# Fitting an antibody to TusB, replacement by replacement

Let's begin with an arginine. It sits in a loop of TusB, a sulfurtransferase complex subunit from Methylococcales, and our starting antibody Fv meets it with both backbone and side chains. Every structure and binding effect you will hear about is computed rather than measured, and could be mistaken.

Here is the target: MLHIVSKVPLTTRLFDRLGTNENDSVIITGDAVITVMREGEWANYWAVVVTQMTVNVLSVDLAIRGLVESDLVSGLKLVDYSGFVDLTVVHPVMHSWH

And here is the starting binder: VH: EVQLVQSGPELKKPGASVKVSCKASGYTFTKYDMNWVRQAPGQGLEWMGWINTNKGKPTYADDFKGRFVFSLDTSVSTAYLQISSLKAEDTAVYYCERADFTDNWGQGTLVTVSS VL: DIQVTQSPSSLSASVGDRVTITCITSTDESWPLNWYQQKPGKVPKLLISGFFTLLPGVPSRFSGSGSGTDFTLTISSLQPEDVATYYCLQLKGTTQTFGQGTKVEIK

Co-folded model of the target and the binder:
Amino acid sequence: MLHIVSKVPLTTRLFDRLGTNENDSVIITGDAVITVMREGEWANYWAVVVTQMTVNVLSVDLAIRGLVESDLVSGLKLVDYSGFVDLTVVHPVMHSWH
Amino acid sequence: EVQLVQSGPELKKPGASVKVSCKASGYTFTKYDMNWVRQAPGQGLEWMGWINTNKGKPTYADDFKGRFVFSLDTSVSTAYLQISSLKAEDTAVYYCERADFTDNWGQGTLVTVSS
Amino acid sequence: DIQVTQSPSSLSASVGDRVTITCITSTDESWPLNWYQQKPGKVPKLLISGFFTLLPGVPSRFSGSGSGTDFTLTISSLQPEDVATYYCLQLKGTTQTFGQGTKVEIK
Repeated sequence: MLHIVSKVPLTTRLFDRLGTNENDSVIITGDAVITVMREGEWANYWAVVVTQMTVNVLSVDLAIRGLVESDLVSGLKLVDYSGFVDLTVVHPVMHSWH
Repeated sequence: EVQLVQSGPELKKPGASVKVSCKASGYTFTKYDMNWVRQAPGQGLEWMGWINTNKGKPTYADDFKGRFVFSLDTSVSTAYLQISSLKAEDTAVYYCERADFTDNWGQGTLVTVSS
Repeated sequence: DIQVTQSPSSLSASVGDRVTITCITSTDESWPLNWYQQKPGKVPKLLISGFFTLLPGVPSRFSGSGSGTDFTLTISSLQPEDVATYYCLQLKGTTQTFGQGTKVEIK
């Protein structure tokens, strides 16, 4: 399953759901990209998730918010729109988190 | 291969200072933050805090705000823990750990504070 | 302030016994929670990242479970090499809190 995380605020329900599925992947887009900052409220949560599954972040959404890779939790995979489309092909079942 | 090599054991008197080093190799140092963990003899593990290795910004656990200072020298991929005004209760093993939860620890540095 | 209460503080069991160690956290939003093993004279070793994922090389007799404030490390069949002190670590925001540890011994 592909989890599409695009809105803030996050809740711990997201992470509870992610912790149960090793074959899932995550794509973080939109305003949710701010949640992957190294010193942010959710940094420890994302740091654990990246050890369990692939966590992708849409690079254009980082760029328009002035964020660079060195600002982020380690272990994220930065993707462009082409990479996002590839994820939707590999994961035919998707869940959008609002 | 990821390695964290710490400086050797220290024997100090009360009121002195000590600086423990943790030299990283096998990865891009500024990409991964660094935890510091204390273990007094016969006691449990205590998280002391961590440092952002890119910006040099430390975060301290409440009990370690004061005499404990985290610092870096990124040119030699090294994190430092400095303890000032040493007390007998500072006698412990001090560990560095890469803050990414992939099981990368330094070997520990014993600091003994004795009159 | 996050508080983590680990129990028991020590236990003694026979080889082959099922061993259960609990951590109770002060908040019901205490995921992720890590488990560490420290053998006498050795550096700590991460066994479980979060409460679901065993690290590479960790025997399958180790498992984590729990939700909310209650978390459990289980050793399904205790082995002589499992003599160690076990710690949970609660991760929240920018802070981390170890439990006080559980010393596991063989009878």

Binder residues carry HC for heavy chain or LC for light chain, numbered sequentially along each. All others belong to the target. Our arginine is R38, and beside its loop runs a helix bearing N44, Y45, V48 and Q52. Each mutant is made from the best design so far, which we call the baseline.

## LC G to K at position 50

LC G50, in CDR-L2, only grazes V48 and Q52. With lysine here, the predicted affinity for the target falls. The lysine rests on V48 and hydrogen bonds to the backbone of F15 and L18, but LC W31 loses its backbone bond to Y45. A long side chain may crowd this spot, so we keep glycine.

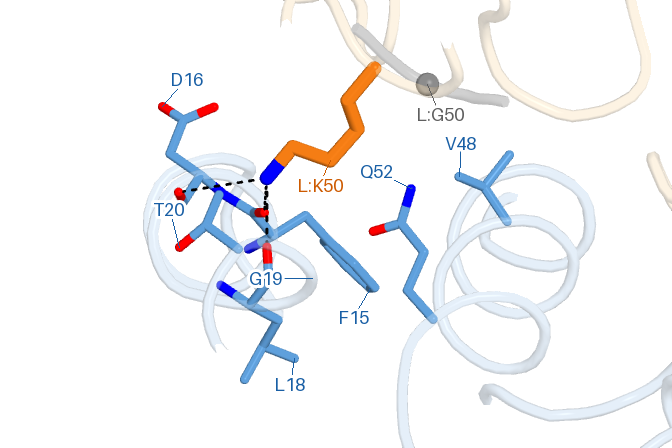
LC G to K at position 50 near F15, L18 and V48, with the old residue gray, the new one orange and the target's residues blue. The close-ups each come from a single predicted structure, whose polar contacts are dashed; some don't hold up in repeat predictions, and the text doesn't count them.

## HC K to R at position 31

HC K31, in CDR-H1, forms a salt bridge with E69 and a backbone hydrogen bond to S74. After the replacement, the binder is predicted to bind as before. Arginine bonds to the L72 backbone and leans on S74, but gives up the bridge and brings its positive charge near R38. Gains and losses may cancel, and lysine stays.

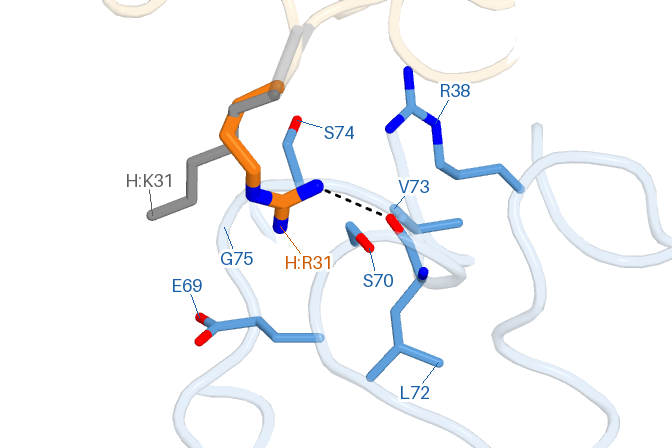
HC K to R at position 31, with R38, E69, L72 and S74.

## HC D to W at position 33 and LC P to L at position 32

HC D33, in CDR-H1, pairs its charge with R38, while LC P32, in CDR-L1, nestles against Y45 and V48. Versus the baseline, this mutant is predicted to bind far worse. No reliable bound arrangement emerges. Losing a salt bridge and adding bulk at the helix are both plausible causes, and we keep neither replacement.

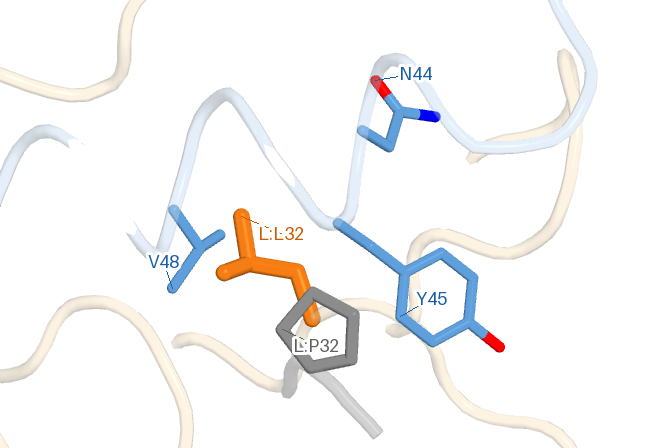
LC P to L at position 32, laid onto the earlier design's pose beside N44, Y45 and V48.

## LC W to Q at position 31

LC W31, in CDR-L1, lies against F15 and Y45, and its backbone bonds to Y45. Carrying glutamine instead, the binder is expected to bind like the baseline. Glutamine merely brushes D16 and Y45, while the LC G50 backbone gains a bond to Q52. The big ring seems dispensable here, though without an improvement we retain it.

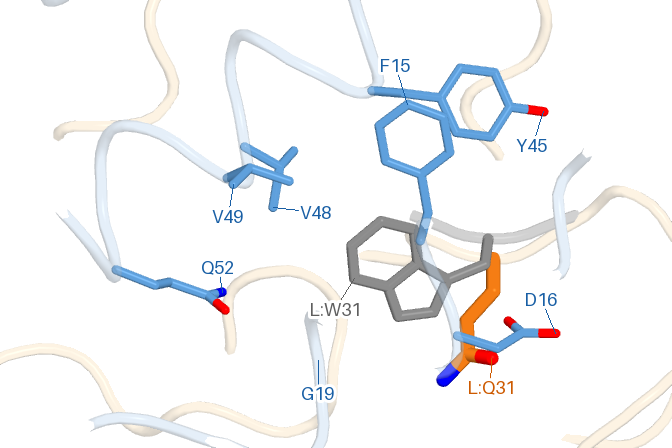
LC W to Q at position 31, with F15, D16, Y45 and Q52.

## HC F to V at position 101

HC F101, in CDR-H3, covers A47 and V48. Basically, valine pushes predicted binding downward. It touches V48 and T51 but leaves A47. Both side chains are hydrophobic, so the difference is probably size, with the ring burying more of this nonpolar patch. Phenylalanine stays.

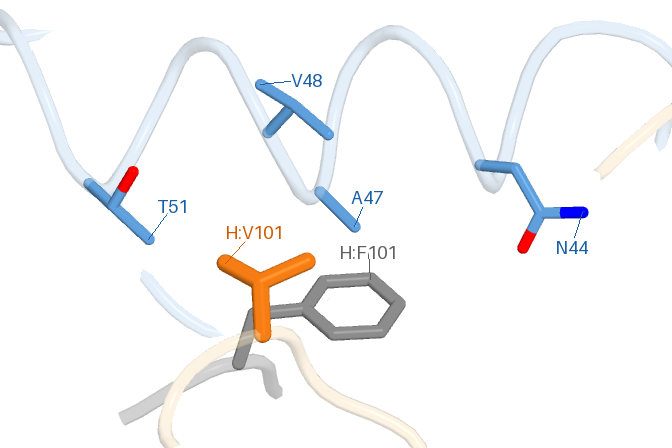
HC F to V at position 101, with A47, V48 and T51.

## HC K to H at position 57

HC K57, in CDR-H2, lies along E39 and forms a salt bridge with it. With histidine, the computed affinity rises. Histidine keeps the close contact and makes a hydrogen bond to E39, and LC F51 now reaches F15. A compact, less flexible partner may suit this glutamate better than a full charge does. This becomes our baseline.

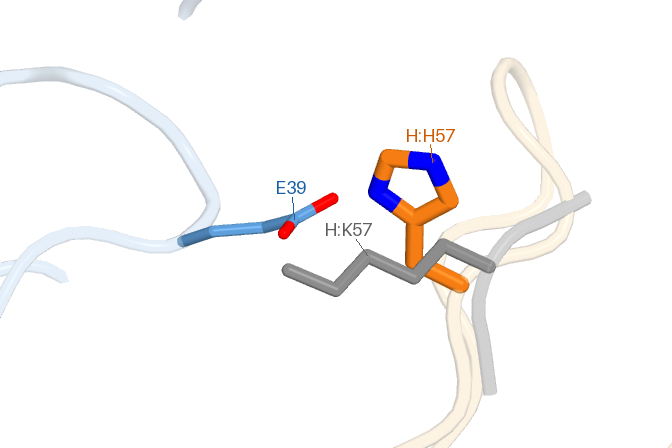
HC K to H at position 57, beside E39.

## HC N to P at position 52 and LC S to N at position 49

HC N52, in CDR-H2, touches and hydrogen bonds to E39. LC S49, a framework residue, bonds to Q52. After both replacements, the binder is predicted to bind more loosely.

Proline still touches E39 but cannot donate a hydrogen bond, and the new asparagine contacts V48 instead of Q52. HC H57 lets go of E39, and LC T95 loses its bond to N44. New contacts from HC K31 and HC N54 apparently fail to compensate. We cannot separate the replacements, and drop both.

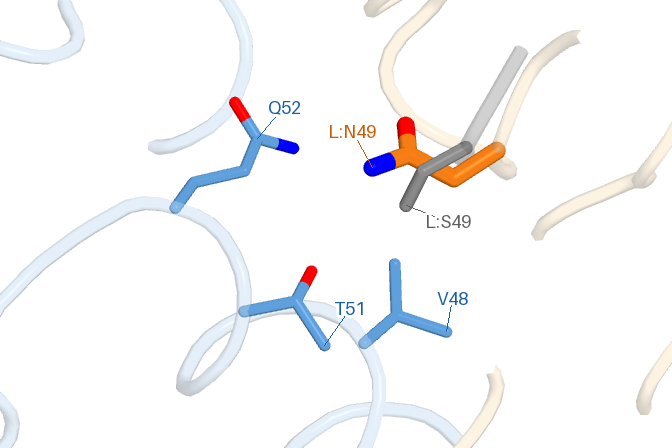
LC S to N at position 49, with V48, T51 and Q52.

## LC S to T at position 30

LC S30, in CDR-L1, has no lasting contact with the target. Versus the baseline, the threonine mutant is predicted to bind equally well. Threonine makes no lasting contact either, so its extra methyl group presumably has nothing to act on. We keep serine.

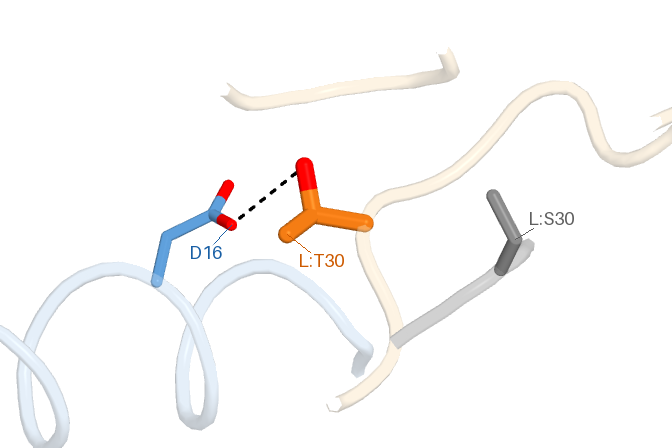
LC S to T at position 30 near D16, with the old binder laid onto the new pose.

## HC T to V at position 53 and HC D to E at position 100

HC T53, in CDR-H2, hydrogen bonds to R38, and HC D100, in CDR-H3, skims A47, T51 and S74. Carrying both replacements, the binder is expected to bind far worse than the baseline.

Valine has threonine's shape without its hydroxyl, and the bond to R38 disappears. The longer glutamate presses against A47, V73 and S74 and bonds to S74, as does the HC K31 backbone. The cost could come from the lost hydroxyl or from wedging a charge into the interface. Both are discarded.

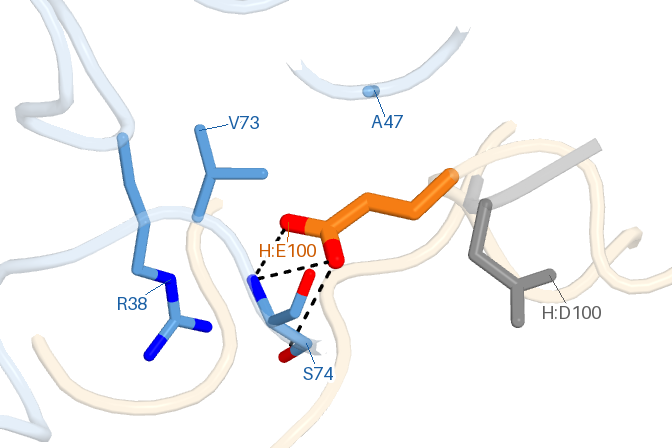
HC D to E at position 100, with R38, A47, V73 and S74.

## HC Y to V at position 32

HC Y32, in CDR-H1, leans on S74. Basically, valine pushes modelled binding upward. Yet it hardly reaches R38 or S74, and HC N52 loses its close fit against E39. The contacts don't explain the gain, although less bulk may let the loop settle. We carry this valine forward.

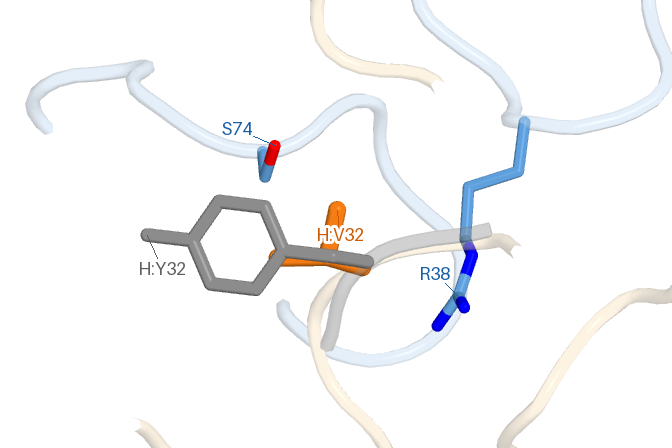
HC Y to V at position 32, with R38 and S74.

## HC W to K at position 50 and LC L to Q at position 55

HC W50, in CDR-H2, rests against N44, while LC L55, in CDR-L2, makes no consistent target contact. With these replacements, the predicted affinity rises.

The lysine just grazes R38 and N44, and the glutamine stays out of contact. But HC N52 gains a hydrogen bond to R38, and LC W31 now touches and bonds to D16. The benefit may be indirect, and neither replacement can claim it alone. Both join the baseline.

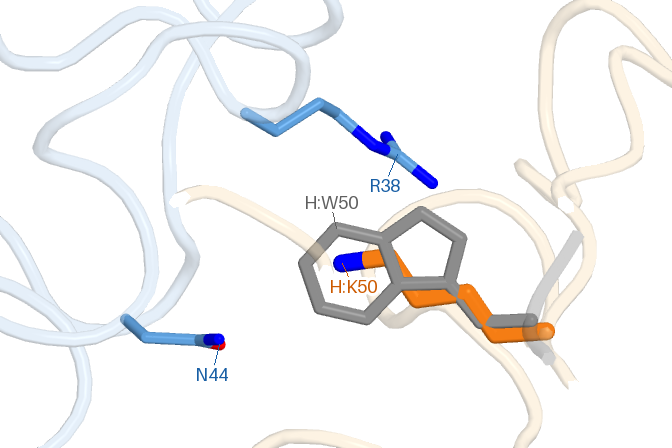
HC W to K at position 50, with R38 and N44.

## LC T to N at position 53

LC T53, in CDR-L2, sits against Q52 and hydrogen bonds to it. After the change to asparagine, the binder is expected to bind as before. Asparagine does the same job, although LC W31 loses its bond to D16. Either small polar side chain seems to serve, and threonine remains.

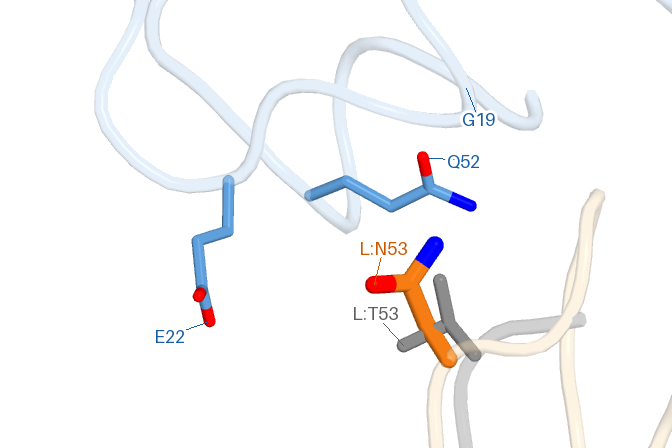
LC T to N at position 53, with G19, E22 and Q52.

## HC H to K at position 57

HC H57 touches and hydrogen bonds to E39, and now we put the original lysine back. Versus the baseline, this mutant is predicted to bind worse. The salt bridge returns, but the snug contact does not. Histidine is thus preferred in two backgrounds, perhaps for its fit, and we keep it.

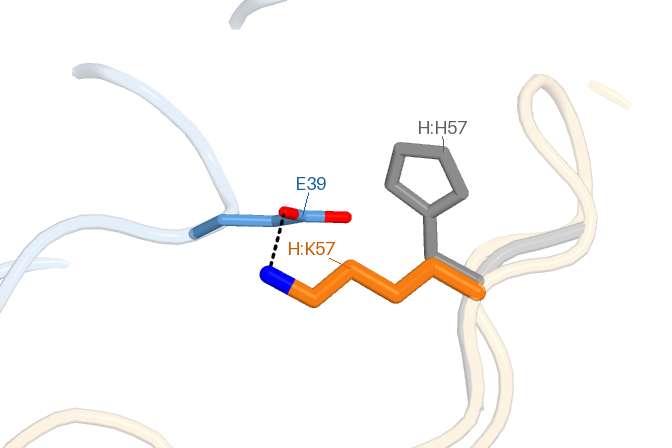
HC H to K at position 57, beside E39.

## LC F to Q at position 51

LC F51, in CDR-L2, spreads over G19, V48, V49 and Q52. Carrying glutamine here, the binder is expected to bind like the baseline. Glutamine finds no stable contact, and LC W31 leaves D16. These contacts may contribute less than their extent suggests. The baseline is unchanged.

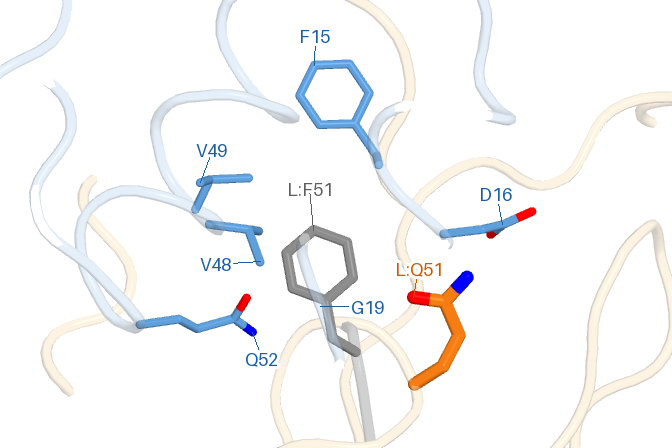
LC F to Q at position 51, with G19, V48, V49 and Q52.

## HC N to S at position 54 and LC S to E at position 49

HC N54, in CDR-H2, lightly touches R38 and S70, and LC S49 bonds to Q52. Basically, this pair pushes predicted binding sharply downward. The complex has no trustworthy pose. A larger, charged residue may fit poorly near V48, but the HC replacement could also be responsible. We take neither.

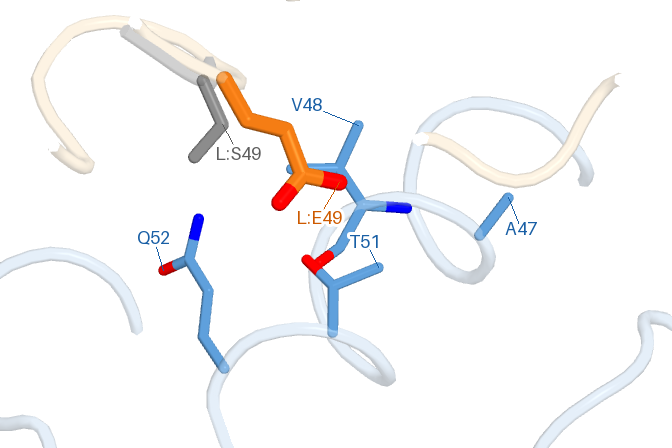
LC S to E at position 49, laid onto the earlier design's pose beside V48, T51 and Q52.

## HC N to Q at position 52

HC N52 now lies against R38 and hydrogen bonds to both R38 and E39. With glutamine, the computed affinity falls steeply.

Glutamine touches E39 but makes neither bond. HC H57 loosens against E39 and LC W31 leaves D16, while HC N54 picks up R38 and S70. One extra methylene probably puts the amide out of register. Like the earlier proline mutant, this one loses the E39 bond, and asparagine stays.

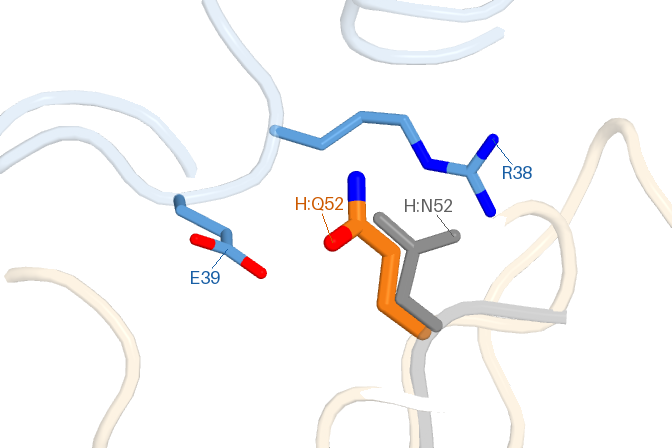
HC N to Q at position 52, with R38 and E39.

## LC P to V at position 32

LC P32 fits against Y45 and V48. After the change to valine, the binder is predicted to bind more loosely. Valine touches the same residues, while LC W31 gains contact with T12 and loses its D16 bond. Contacts explain little here. Proline may hold the loop in shape, which would also fit the earlier leucine mutant, so we keep it.

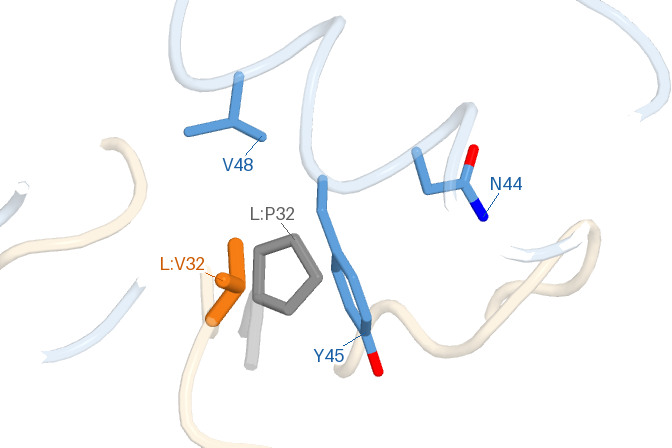
LC P to V at position 32, with N44, Y45 and V48.

## LC F to L at position 51

We return to LC F51 and its contacts with G19, V48, V49 and Q52. Versus the baseline, the leucine mutant is predicted to bind equally well. Leucine makes no persistent contact, LC W31 leaves D16, and LC S49 loses its bond to Q52. As with glutamine, the ring seems optional, and the baseline stands.

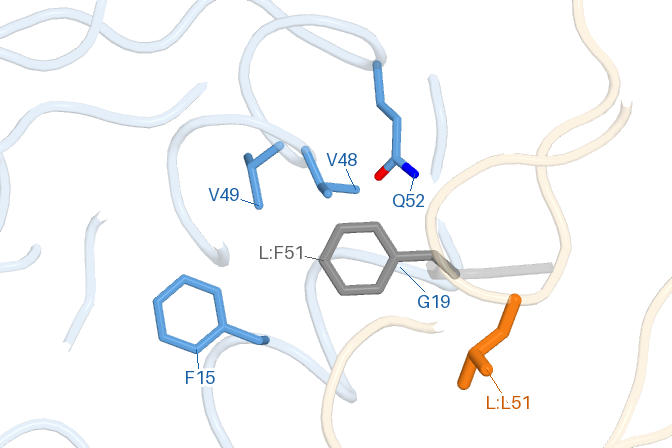
LC F to L at position 51, with G19, V48, V49 and Q52.

## What this target wants

Our best design carries HC Y to V at position 32, HC W to K at position 50, HC K to H at position 57 and LC L to Q at position 55. It is predicted to bind far better than the start, with a confidently modelled interface.

Here is its sequence: VH: EVQLVQSGPELKKPGASVKVSCKASGYTFTKVDMNWVRQAPGQGLEWMGKINTNKGHPTYADDFKGRFVFSLDTSVSTAYLQISSLKAEDTAVYYCERADFTDNWGQGTLVTVSS VL: DIQVTQSPSSLSASVGDRVTITCITSTDESWPLNWYQQKPGKVPKLLISGFFTLQPGVPSRFSGSGSGTDFTLTISSLQPEDVATYYCLQLKGTTQTFGQGTKVEIK

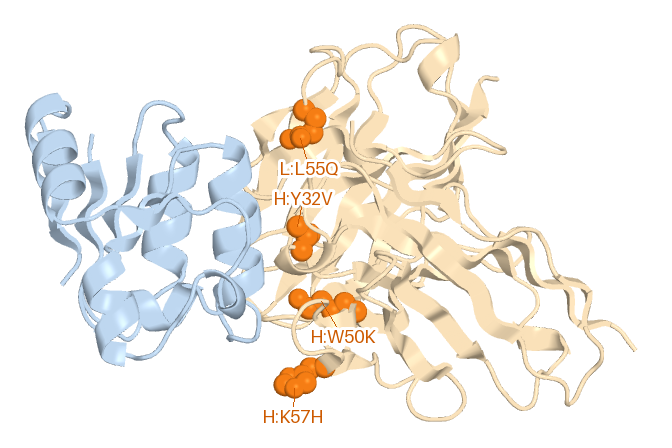
The whole final complex, with the target pale blue, the binder pale orange and side chains that differ from the start as orange spheres.

Around R38 and E39, the predictions favor short, well-placed polar side chains: asparagine at HC 52 and histidine at HC 57. HC D33 and HC T53 also hold R38 and look worth preserving, though each was replaced only in a pair. Nearby, valine is favored over tyrosine at HC 32, and lysine at HC 50 is supported only together with glutamine at LC 55.

On the helix, the predictions favor a large hydrophobic ring at HC 101 over A47 and V48, proline at LC 32 against Y45 and V48, and a small polar partner for Q52 at LC 53. The CDR-L3 backbone bonds to N44, and HC K55 pairs with D71, though neither is tested directly. The rings at LC 31 and LC 51 appear individually replaceable.

Finally, the predictions argue against lengthening HC 52, shrinking HC 101, putting lysine at LC 50 and, more tentatively, enlarging LC 49. Here, a good fit appears to matter more than an added contact or salt bridge.